Nanobody mutations and predicted binding to Gimesia MoeB

Target, molybdopterin biosynthesis protein MoeB from Gimesia: MQTISTTELRGKMQRNEKGILVNTLTQDEFEKAHIPNSLNIPEQQDDFVSQVEQAAGSKELPVIVYCASQECGSSEQAAQKLEQAGFSNVYDYEGGANSWSEAGEQLVAGA

Starting nanobody (both chains numbered sequentially): QVQLQESGGGLVQAGGSLRLSCAASGNIDIFFVFGWYRQAPGKEREFVAAITSSGYKTYADSVKGRFTISRDNAKNTVYLQMNSLKPEDTAVYYCASLLALYWGQGTQVTVSS

In silico complex, binder last:
């Protein structure tokens, strides 16, 4: 499992690199604040792996998982589940939404 | 570089329907999540719906069952079909792509009671 910094994530976005960004929190937490155009697929739901595969369209597409902060464990658990299921390009954005906001980037709310 | 232009907003009575369009300029040949967000006066911008290049869709609970997101890759266009509209759906609707690096200018939707 690879980790990714805020600088690396911003660079991937600026270069339009392939991948999806997955928020692993509950829907309630996602709706409070999330990185725009990230997908909410909660790590604890039973069909997590199959939902990520559907969203990505393959197990080879880069998948970046994140949650609220470095103290949040759900993104690490999500990355482990995806790797165990055969995903070949999994990144954990350990800093999560808090690091994104602290770097001056925008978060949005959900309804 | 991608540019996004929303259209299809307007005034509609409660219970009515509208279809929003988001036309993307530039050839987007990598995966993109397209999302719809909305902002009511005095409130924060909030998530409405998103779709991936594989056709995977997600919705906010407040619109699930009433709104449908779709995309037409041949036209580089994403749509939001809004049915059973309520006054609380009144907002400026924005489309976004590429992890929010690209936002449209917004289209006003007003639902009268």
């Amino acid at each position: 499992m690879q980790t990714i910094s805020t600088t690396e994530l911003r660079g991937k976005m600026q270069r339009n690199e392939k991948g999806i960004l997955v928020n692993t929190l509950t829907q309630d937490e996602f709706e409070k604040a999330h990185i725009p155009n990230s997908l909410n697929i909660p790590e604890q739901q039973d069909d997590f792996v199959s939902q990520v595969e559907q969203a990505a369209g393959s197990k080879e597409l880069p998948v970046i998982v994140y949650c609220a902060s470095q103290e949040c464990g759900s993104s690490e658990q999500a990355a482990q589940k995806l790797e165990q299921a055969g995903f070949s390009n999994v990144y954990d954005y350990e800093g999560g939404a808090n690091s994104w906001s602290e770097a001056g980037e925008q978060l949005v709310a959900g309804a | 570089q991608v540019q996004l232009q929303e259209s299809g907003g307007g005034l509609v009575q409660a219970g009515g329907s509208l279809r929003l369009s988001c036309a993307a300029s530039g050839n987007i040949d990598i995966f993109f999540v397209f999302g719809w967000y909305r902002q009511a006066p005095g409130k924060e911008r909030e998530f409405v719906a998103a779709i991936t290049s594989s056709g995977y869709k997600t919705y906010a609970d407040s619109v699930k069952g009433r709104f449908t997101i779709s995309r037409d890759n041949a036209k580089n266009t994403v749509y939001l079909q809004m049915n059973s509209l309520k006054p609380e759906d009144t907002a400026v609707y924005y489309c976004a792509s590429l992890l929010a690096l690209y936002w449209g200018q917004g289209t006003q939707v007003t639902v009268s009671s």

All structures and binding outcomes below were estimated by computation, and none was measured.

Trial 1. With Y56->L + S97->G, the binder was predicted to bind less readily than the starting design. In CDR2, Y56 had hydrogen-bonded to target Q51 and lain against Q54 and A55 of the same helix, while S97 in CDR3 had only grazed target N37. The variant could not be placed reliably. Leucine lacks both the ring and the hydroxyl, and glycine may have loosened CDR3, so either could have been responsible.

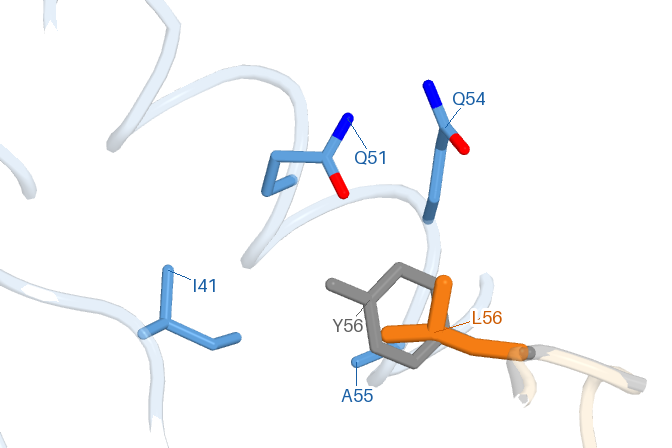
Y56->L overlaid on the earlier pose near target Q51, Q54 and A55, with the old side chain gray, the new one orange and target residues blue. The close-ups each come from a single predicted structure, whose polar contacts are dashed; the text goes by what most predictions agree on, which may be fewer bonds.

Trial 2. For F31->W + Y56->S, predicted binding deteriorated, and no dependable pose emerged. F31 in CDR1 had made no lasting contact with the target. Serine kept a hydroxyl at position 56 but was probably too short to reach target Q51 or cover the helix, although the bulkier W31 may also have interfered.

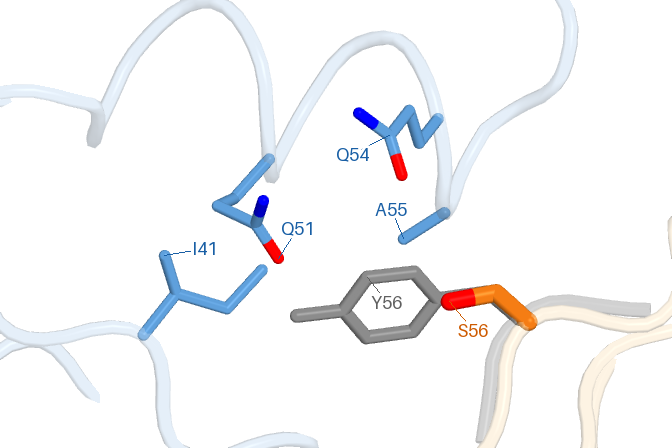
Y56->S overlaid on the earlier pose near target Q51, Q54 and A55.

Trial 3. Under A96->K + L98->E, interaction with the target was predicted to be disfavoured. In CDR3, the backbone of A96 had hydrogen-bonded to target N37, and L98 had rested against target N16. The variant's placement was uncertain, but two long, charged side chains plausibly fitted poorly against these uncharged loop residues.

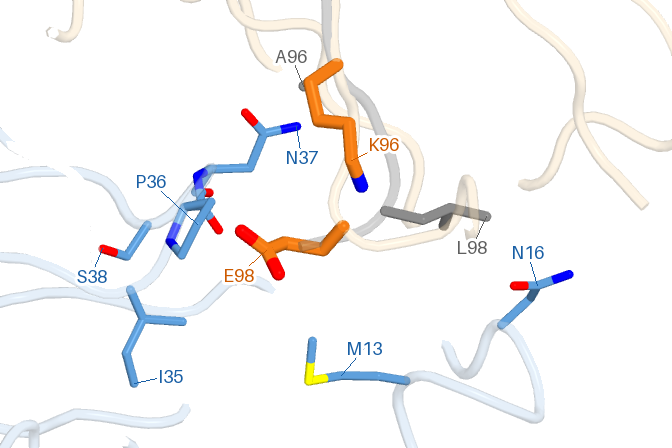
A96->K + L98->E overlaid on the earlier pose near target M13, N16, P36 and N37.

Trial 4. The Y56->M + Y102->F variant was expected to be less able to bind, and its pose was unresolved. Y102 in CDR3 had only brushed target N16, so losing its hydroxyl seemed the smaller change. Methionine at 56 offered neither a flat ring for the target helix nor a good hydrogen bond to Q51.

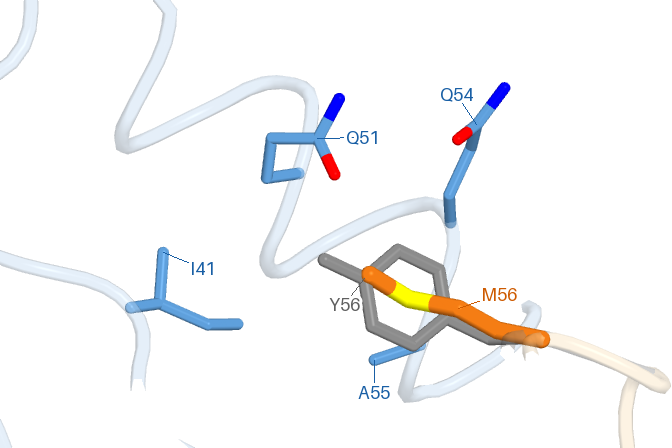
Y56->M near target I41, Q51, Q54 and A55.

Trial 5. The binder bearing V33->N + Y56->W was modelled to engage the target about as tightly as the working design. W56 preserved the contacts with target Q51, Q54 and A55 and added L39 and I41, suggesting that an aromatic hydrogen-bond donor suited this site. In CDR1, position 33 exchanged packing on target N37 for a hydrogen bond to the target G19 backbone. Binder L101 gained target Q14, while binder I30 lost target N16. Neither mutation was retained.

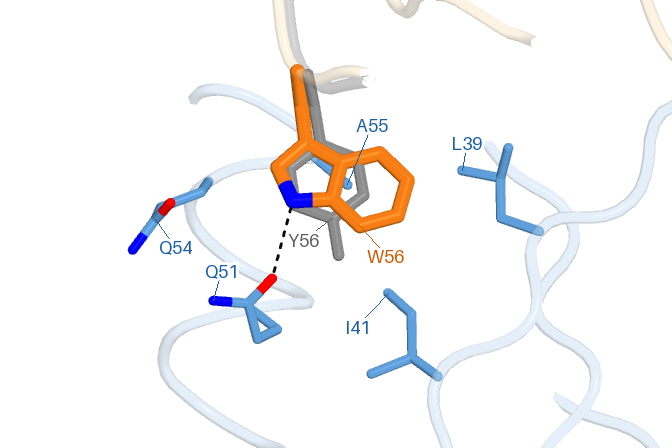
Y56->W near target L39, I41, Q51, Q54 and A55.

Trial 6. Introducing F34->M + Y102->V left predicted affinity essentially unchanged. F34 in CDR1 and Y102 had only skimmed target N37 and N16, respectively, and neither replacement made a steady contact. A backbone hydrogen bond to target N37 passed from binder A96 to S97, and framework E46 gained one to the target A111 backbone. Both mutated positions appeared tolerant, and the starting sequence remained the working design.

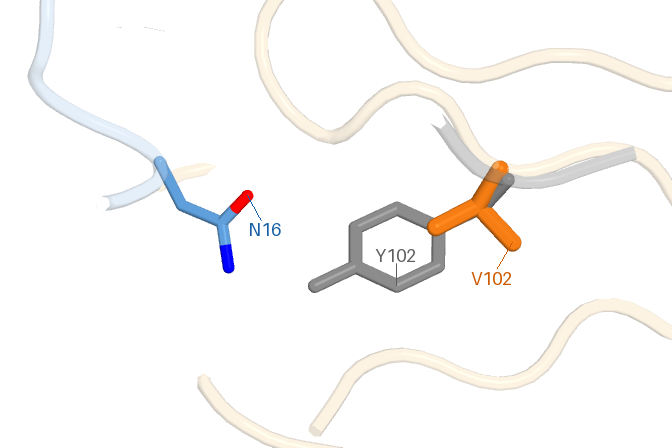
Y102->V near target N16.

Trial 7. With L99->D + A100->G, the binder was predicted to bind less readily. In CDR3, L99 had nestled against target M13, L21 and N37, and A100 against target P36. No reliable pose was obtained. Burying an aspartate beside methionine and leucine was a likely penalty, though the glycine's effect could not be separated.

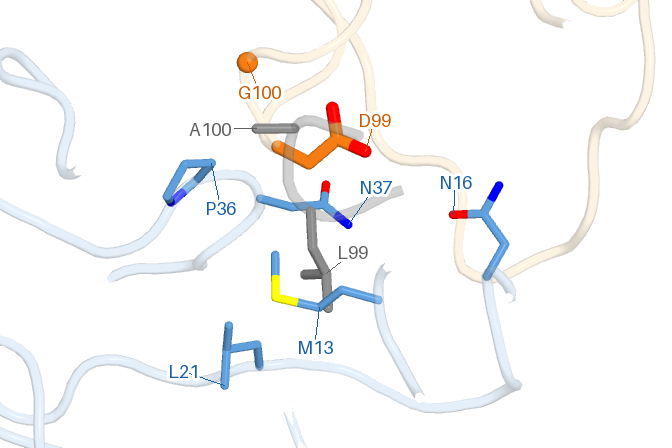
L99->D + A100->G near target M13, L21, P36 and N37.

Trial 8. For F31->R + L101->N, computed binding deteriorated, leaving the binding arrangement uncertain. F31 had no steady contact to lose, but L101 in CDR3 had covered target M13. Polar asparagine was probably a poor partner for methionine, and arginine may have been unwelcome near target K18.

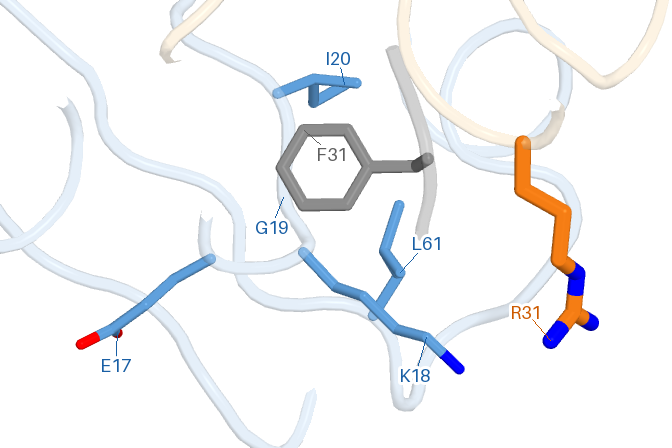
F31->R near target E17, K18, G19 and I20.

Trial 9. Under F32->N + A96->V, the interaction was predicted to be disfavoured, and the model settled on no trustworthy pose. F32 in CDR1 had not consistently touched the target. Branched valine might have disturbed the backbone hydrogen bond from position 96 to target N37, but the contacts did not establish a cause.

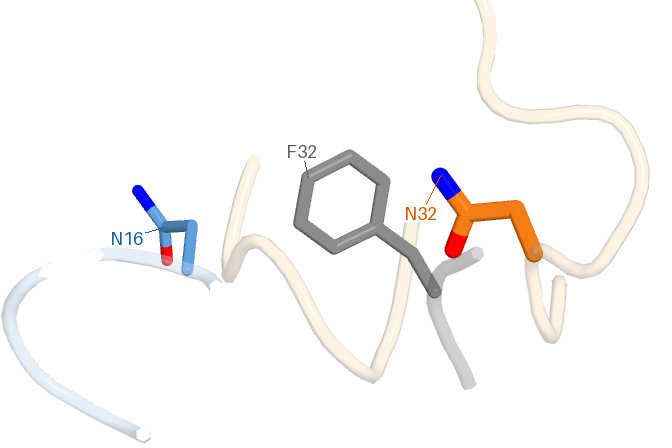
F32->N near target N16.

Trial 10. The L98->S + L99->A variant was expected to be better able to bind. L98 had merely leaned on target N16, whereas S98 hydrogen-bonded to it and also met target M13. A99 kept M13 but gave up the leucine's packing on target L21 and N37, and binder L101 gained target Q14. Smaller, uncharged side chains may have let CDR3 settle closer. Both mutations entered the working design.

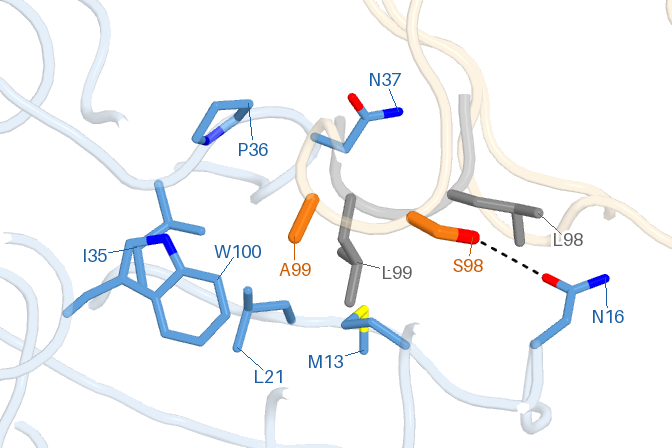
L98->S + L99->A near target M13, N16, L21 and N37.

Trial 11. The binder bearing T58->L + A100->G was modelled to engage the target more tightly than the working design. In CDR2, L58 packed against target L39, which threonine had scarcely reached, while binder T52 lost that contact. G100 traded packing on target P36 for a backbone hydrogen bond to target N37, and framework W103 gained target V108. A better hydrophobic match and a more pliable backbone could each have helped, and both mutations were carried forward. Glycine's acceptability here pointed to aspartate as the problem in trial 7, although the surrounding sequence differed.

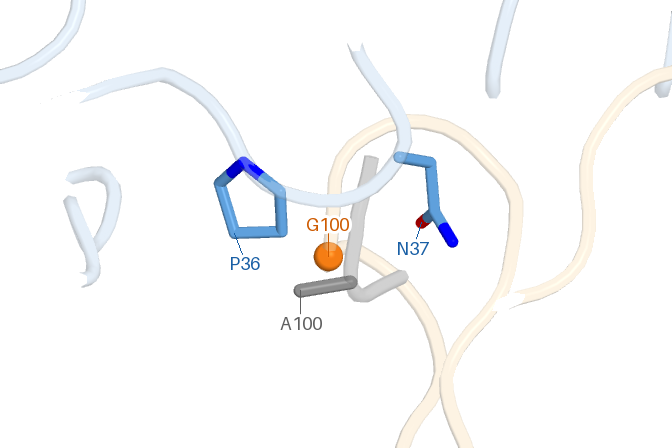
A100->G near target P36 and N37.

Trial 12. Introducing I30->G + F32->N sharply decreased predicted affinity. In the working design, I30 had no steady contact, but F32 now lay against target K18 and L61. In the variant, N32 hydrogen-bonded to target N16, G30 skimmed the target loop from N16 to G19, and the pose shifted. Binder F31 moved onto target L21 and I64 and binder V33 gained a backbone bond to target N37, but framework Y37 lost target P36, N37 and V108. The new CDR1 contacts apparently came at the framework's expense.

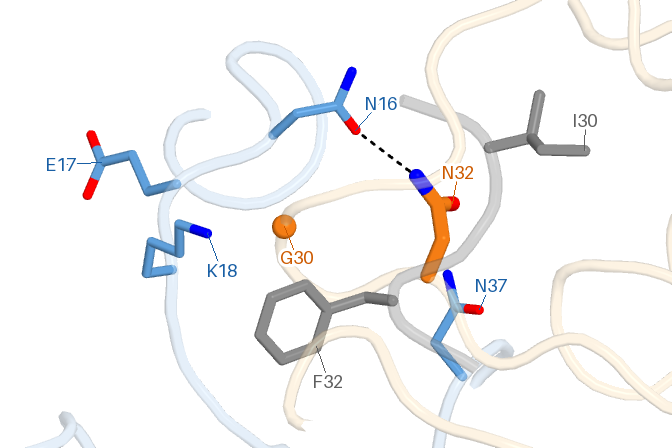
I30->G + F32->N near target N16, E17, K18 and N37, with the old binder overlaid on the new pose.

Trial 13. With D29->N + F32->N, the binder was predicted to bind far less readily and could not be positioned with confidence. D29 in CDR1 had made no persistent contact. Removing the F32 ring from target K18 and L61, with F31 still beside it, was the feature shared with trial 12 and a plausible cause.

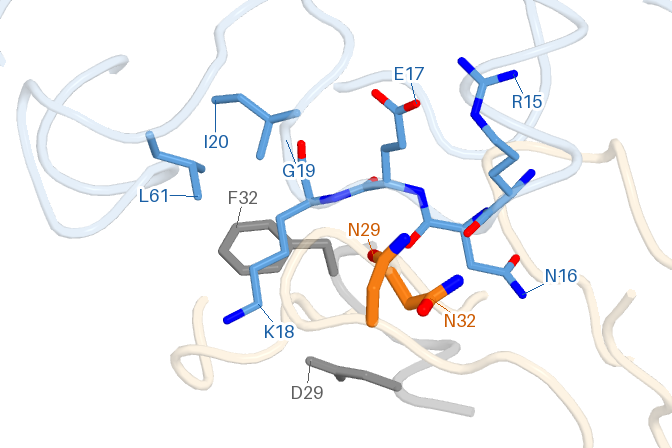
D29->N + F32->N overlaid on the earlier pose near target N16, K18 and L61.

Trial 14. For I30->G + F31->M + F32->N, predicted binding improved greatly. M31 packed on target N16, where F31 had had no steady contact. N32 gave up target L61 but lay along K18 and G19 and hydrogen-bonded to the G19 backbone, while G30 lightly touched the same loop. Binder N27 gained a backbone bond to target N16, and binder T52 regained target L39. Only F31->M separated this variant from trial 12, so methionine was decisive in this combination, perhaps because it let CDR1 fit the loop without shifting the binder. All three mutations were carried forward.

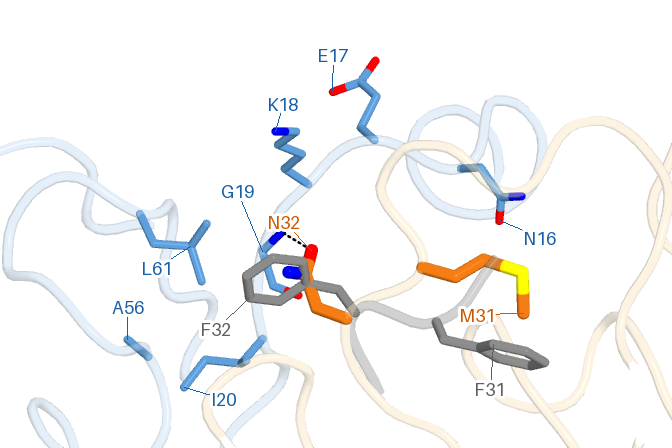
F31->M + F32->N near target N16, K18, G19 and L61.

Trial 15. Under I28->T + N32->F + A96->E, the interaction was predicted to be strongly disfavoured. Position 28 in CDR1 stayed marginal to target N16. The restored F32 met target I20, A56 and L61 but forfeited the G19 hydrogen bond, and binder M31 lost target N16. E96 packed on target P36 and N37 and hydrogen-bonded to N37, while binder S97 lost its bond there. Disruption of the CDR1 fit or partial burial of the glutamate may have outweighed the new contacts.

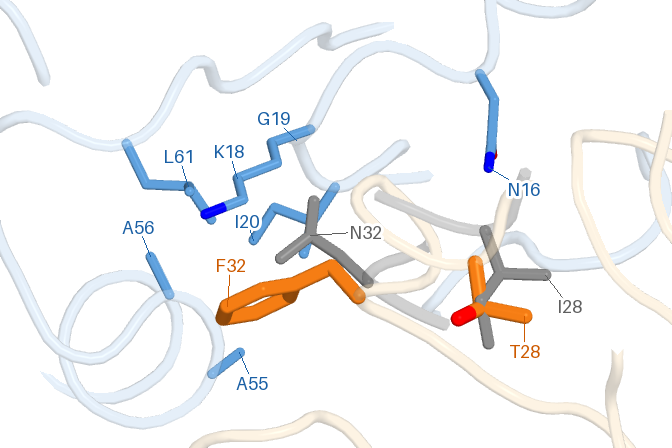
I28->T + N32->F near target N16, G19, I20, A56 and L61.

Trial 16. The D29->P + T52->I + S98->Y variant was expected to be much less able to bind, and it adopted a different pose. I52 in CDR2 lacked threonine's hydrogen bond to the target A55 backbone and only grazed the surface. Y98 lay on target P36 and N37, abandoning serine's contact with M13 and its bonds to N16 and N37. P29 made only glancing contacts. Lost hydroxyl bonds, added bulk and a stiffer CDR1 were all possible causes.

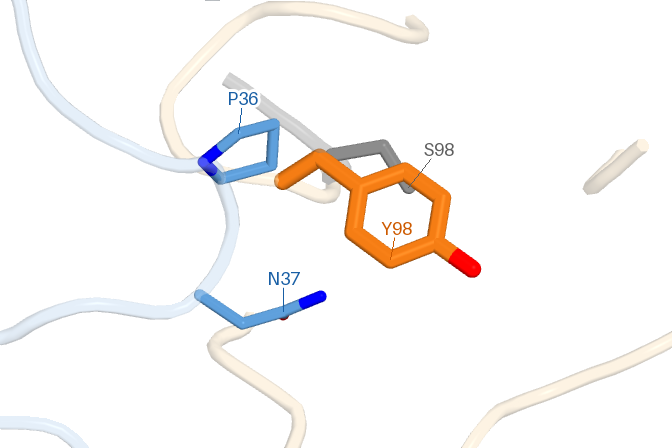
S98->Y near target P36 and N37, with the old binder overlaid on the new pose.

Trial 17. The binder bearing N32->Y + G35->H + Y56->R was modelled to engage the target far less tightly than the working design. Y32 lay on target K18 and L61 without the G19 bond. H35 in CDR1 pressed against target N37 and S38, where glycine had hardly touched. R56 still bonded to target Q51 and met A55 but lost Q54. Binder V33, T52 and D61 also lost contacts with target N37, L39 and Q27, respectively, suggesting that the added bulk unseated the interface.

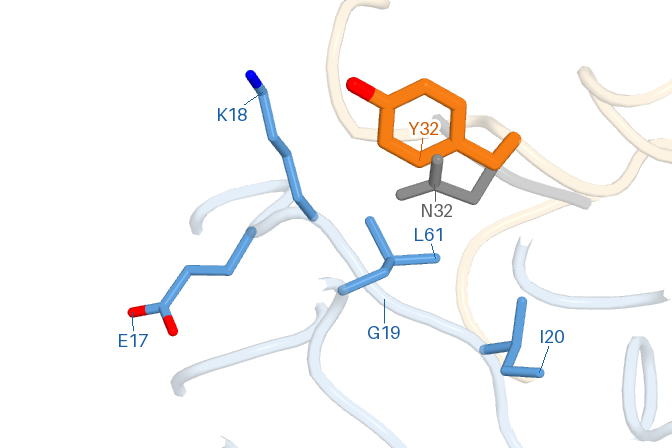
N32->Y near target K18, G19 and L61.

Trial 18. Introducing G30->N + V33->Q + L101->M greatly decreased predicted affinity. N30 packed on target K18, and Q33 kept target N37 while adding a bond to its backbone and contact with L39. M101 kept target M13 and exchanged Q14 for R10, W100 and E105, while binder A99 lost target W100. These mostly richer contacts did not explain the decline, although the loop may have needed glycine's flexibility at 30.

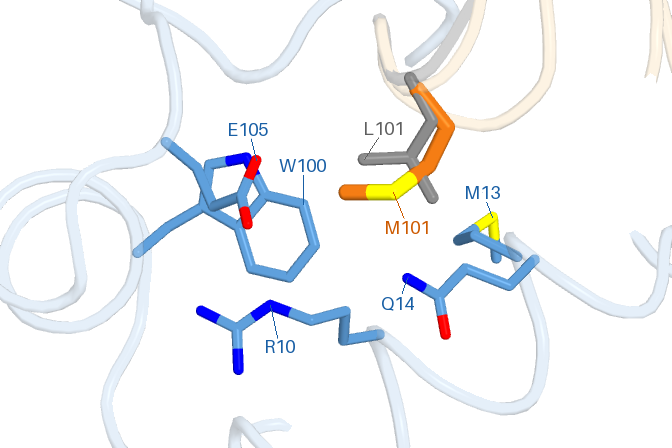
L101->M near target R10, M13, Q14, W100 and E105.

Trial 19. With M31->L + N32->L + G35->K, the binder was predicted to bind far less readily, and no credible pose was found. Leucine at 32 could not supply a side-chain bond to target G19, and branched L31 may have fitted target N16 less well than methionine. Lysine at 35 probably added bulk and charge where there was little room beside target N37.

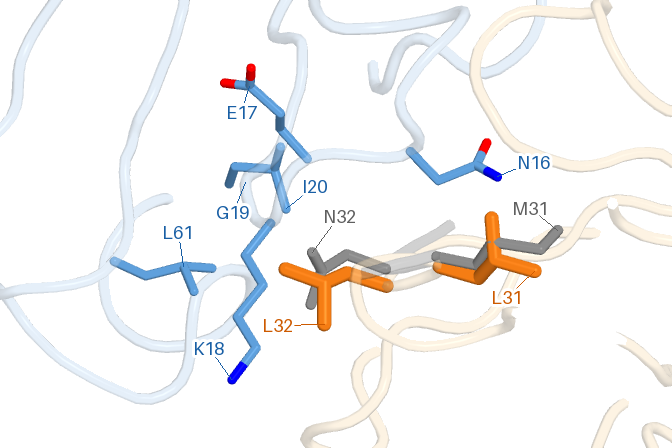
M31->L + N32->L near target N16, K18 and G19.

The best design came from trial 14 and carried I30->G + F31->M + F32->N + T58->L + L98->S + L99->A + A100->G. It had a confidently modelled interface and was predicted to bind far better than the starting design.

Final sequence: QVQLQESGGGLVQAGGSLRLSCAASGNIDGMNVFGWYRQAPGKEREFVAAITSSGYKLYADSVKGRFTISRDNAKNTVYLQMNSLKPEDTAVYYCASSAGLYWGQGTQVTVSS

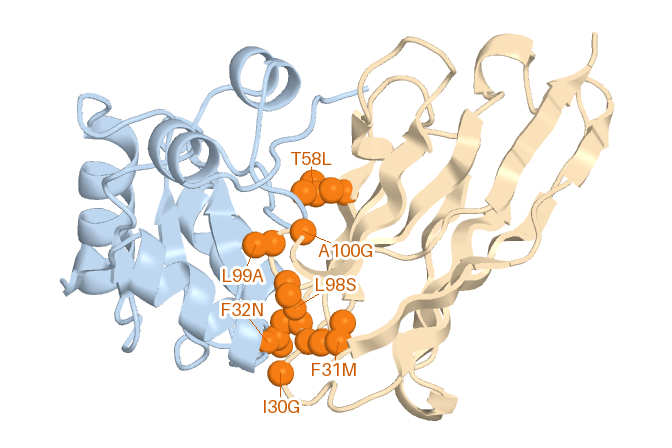
The final complex, with the target pale blue, the binder pale orange and side chains differing from the start as orange spheres.

The predictions favoured a compact, uncharged CDR3, with binder A96, S97, S98, A99 and G100 all making backbone hydrogen bonds to target N37. The small hydroxyl side chain at 98 bonded to target N16, while nonpolar A99 and L101 covered target M13. In CDR1, they favoured G30, flexible M31 and polar N32 as a set against the target loop from N16 to G19, since N32 fared poorly whenever F31 remained.

In CDR2, they favoured hydroxyls at 52 and 54 for the target backbone at Q54 and A55, an aromatic donor at 56 for target Q51, and leucine at 58 for target L39. Framework Y37 and W103 rested on target P36 and V108, and the backbones of binder R45 and F47 paired with target A109. Changes to avoid included charges at binder 96, 98 or 99, bulk at 35 or 98, non-aromatic residues at 56, and replacement of N32 once CDR1 fitted the loop. Because these were tested alongside other mutations, their individual effects remained inferences.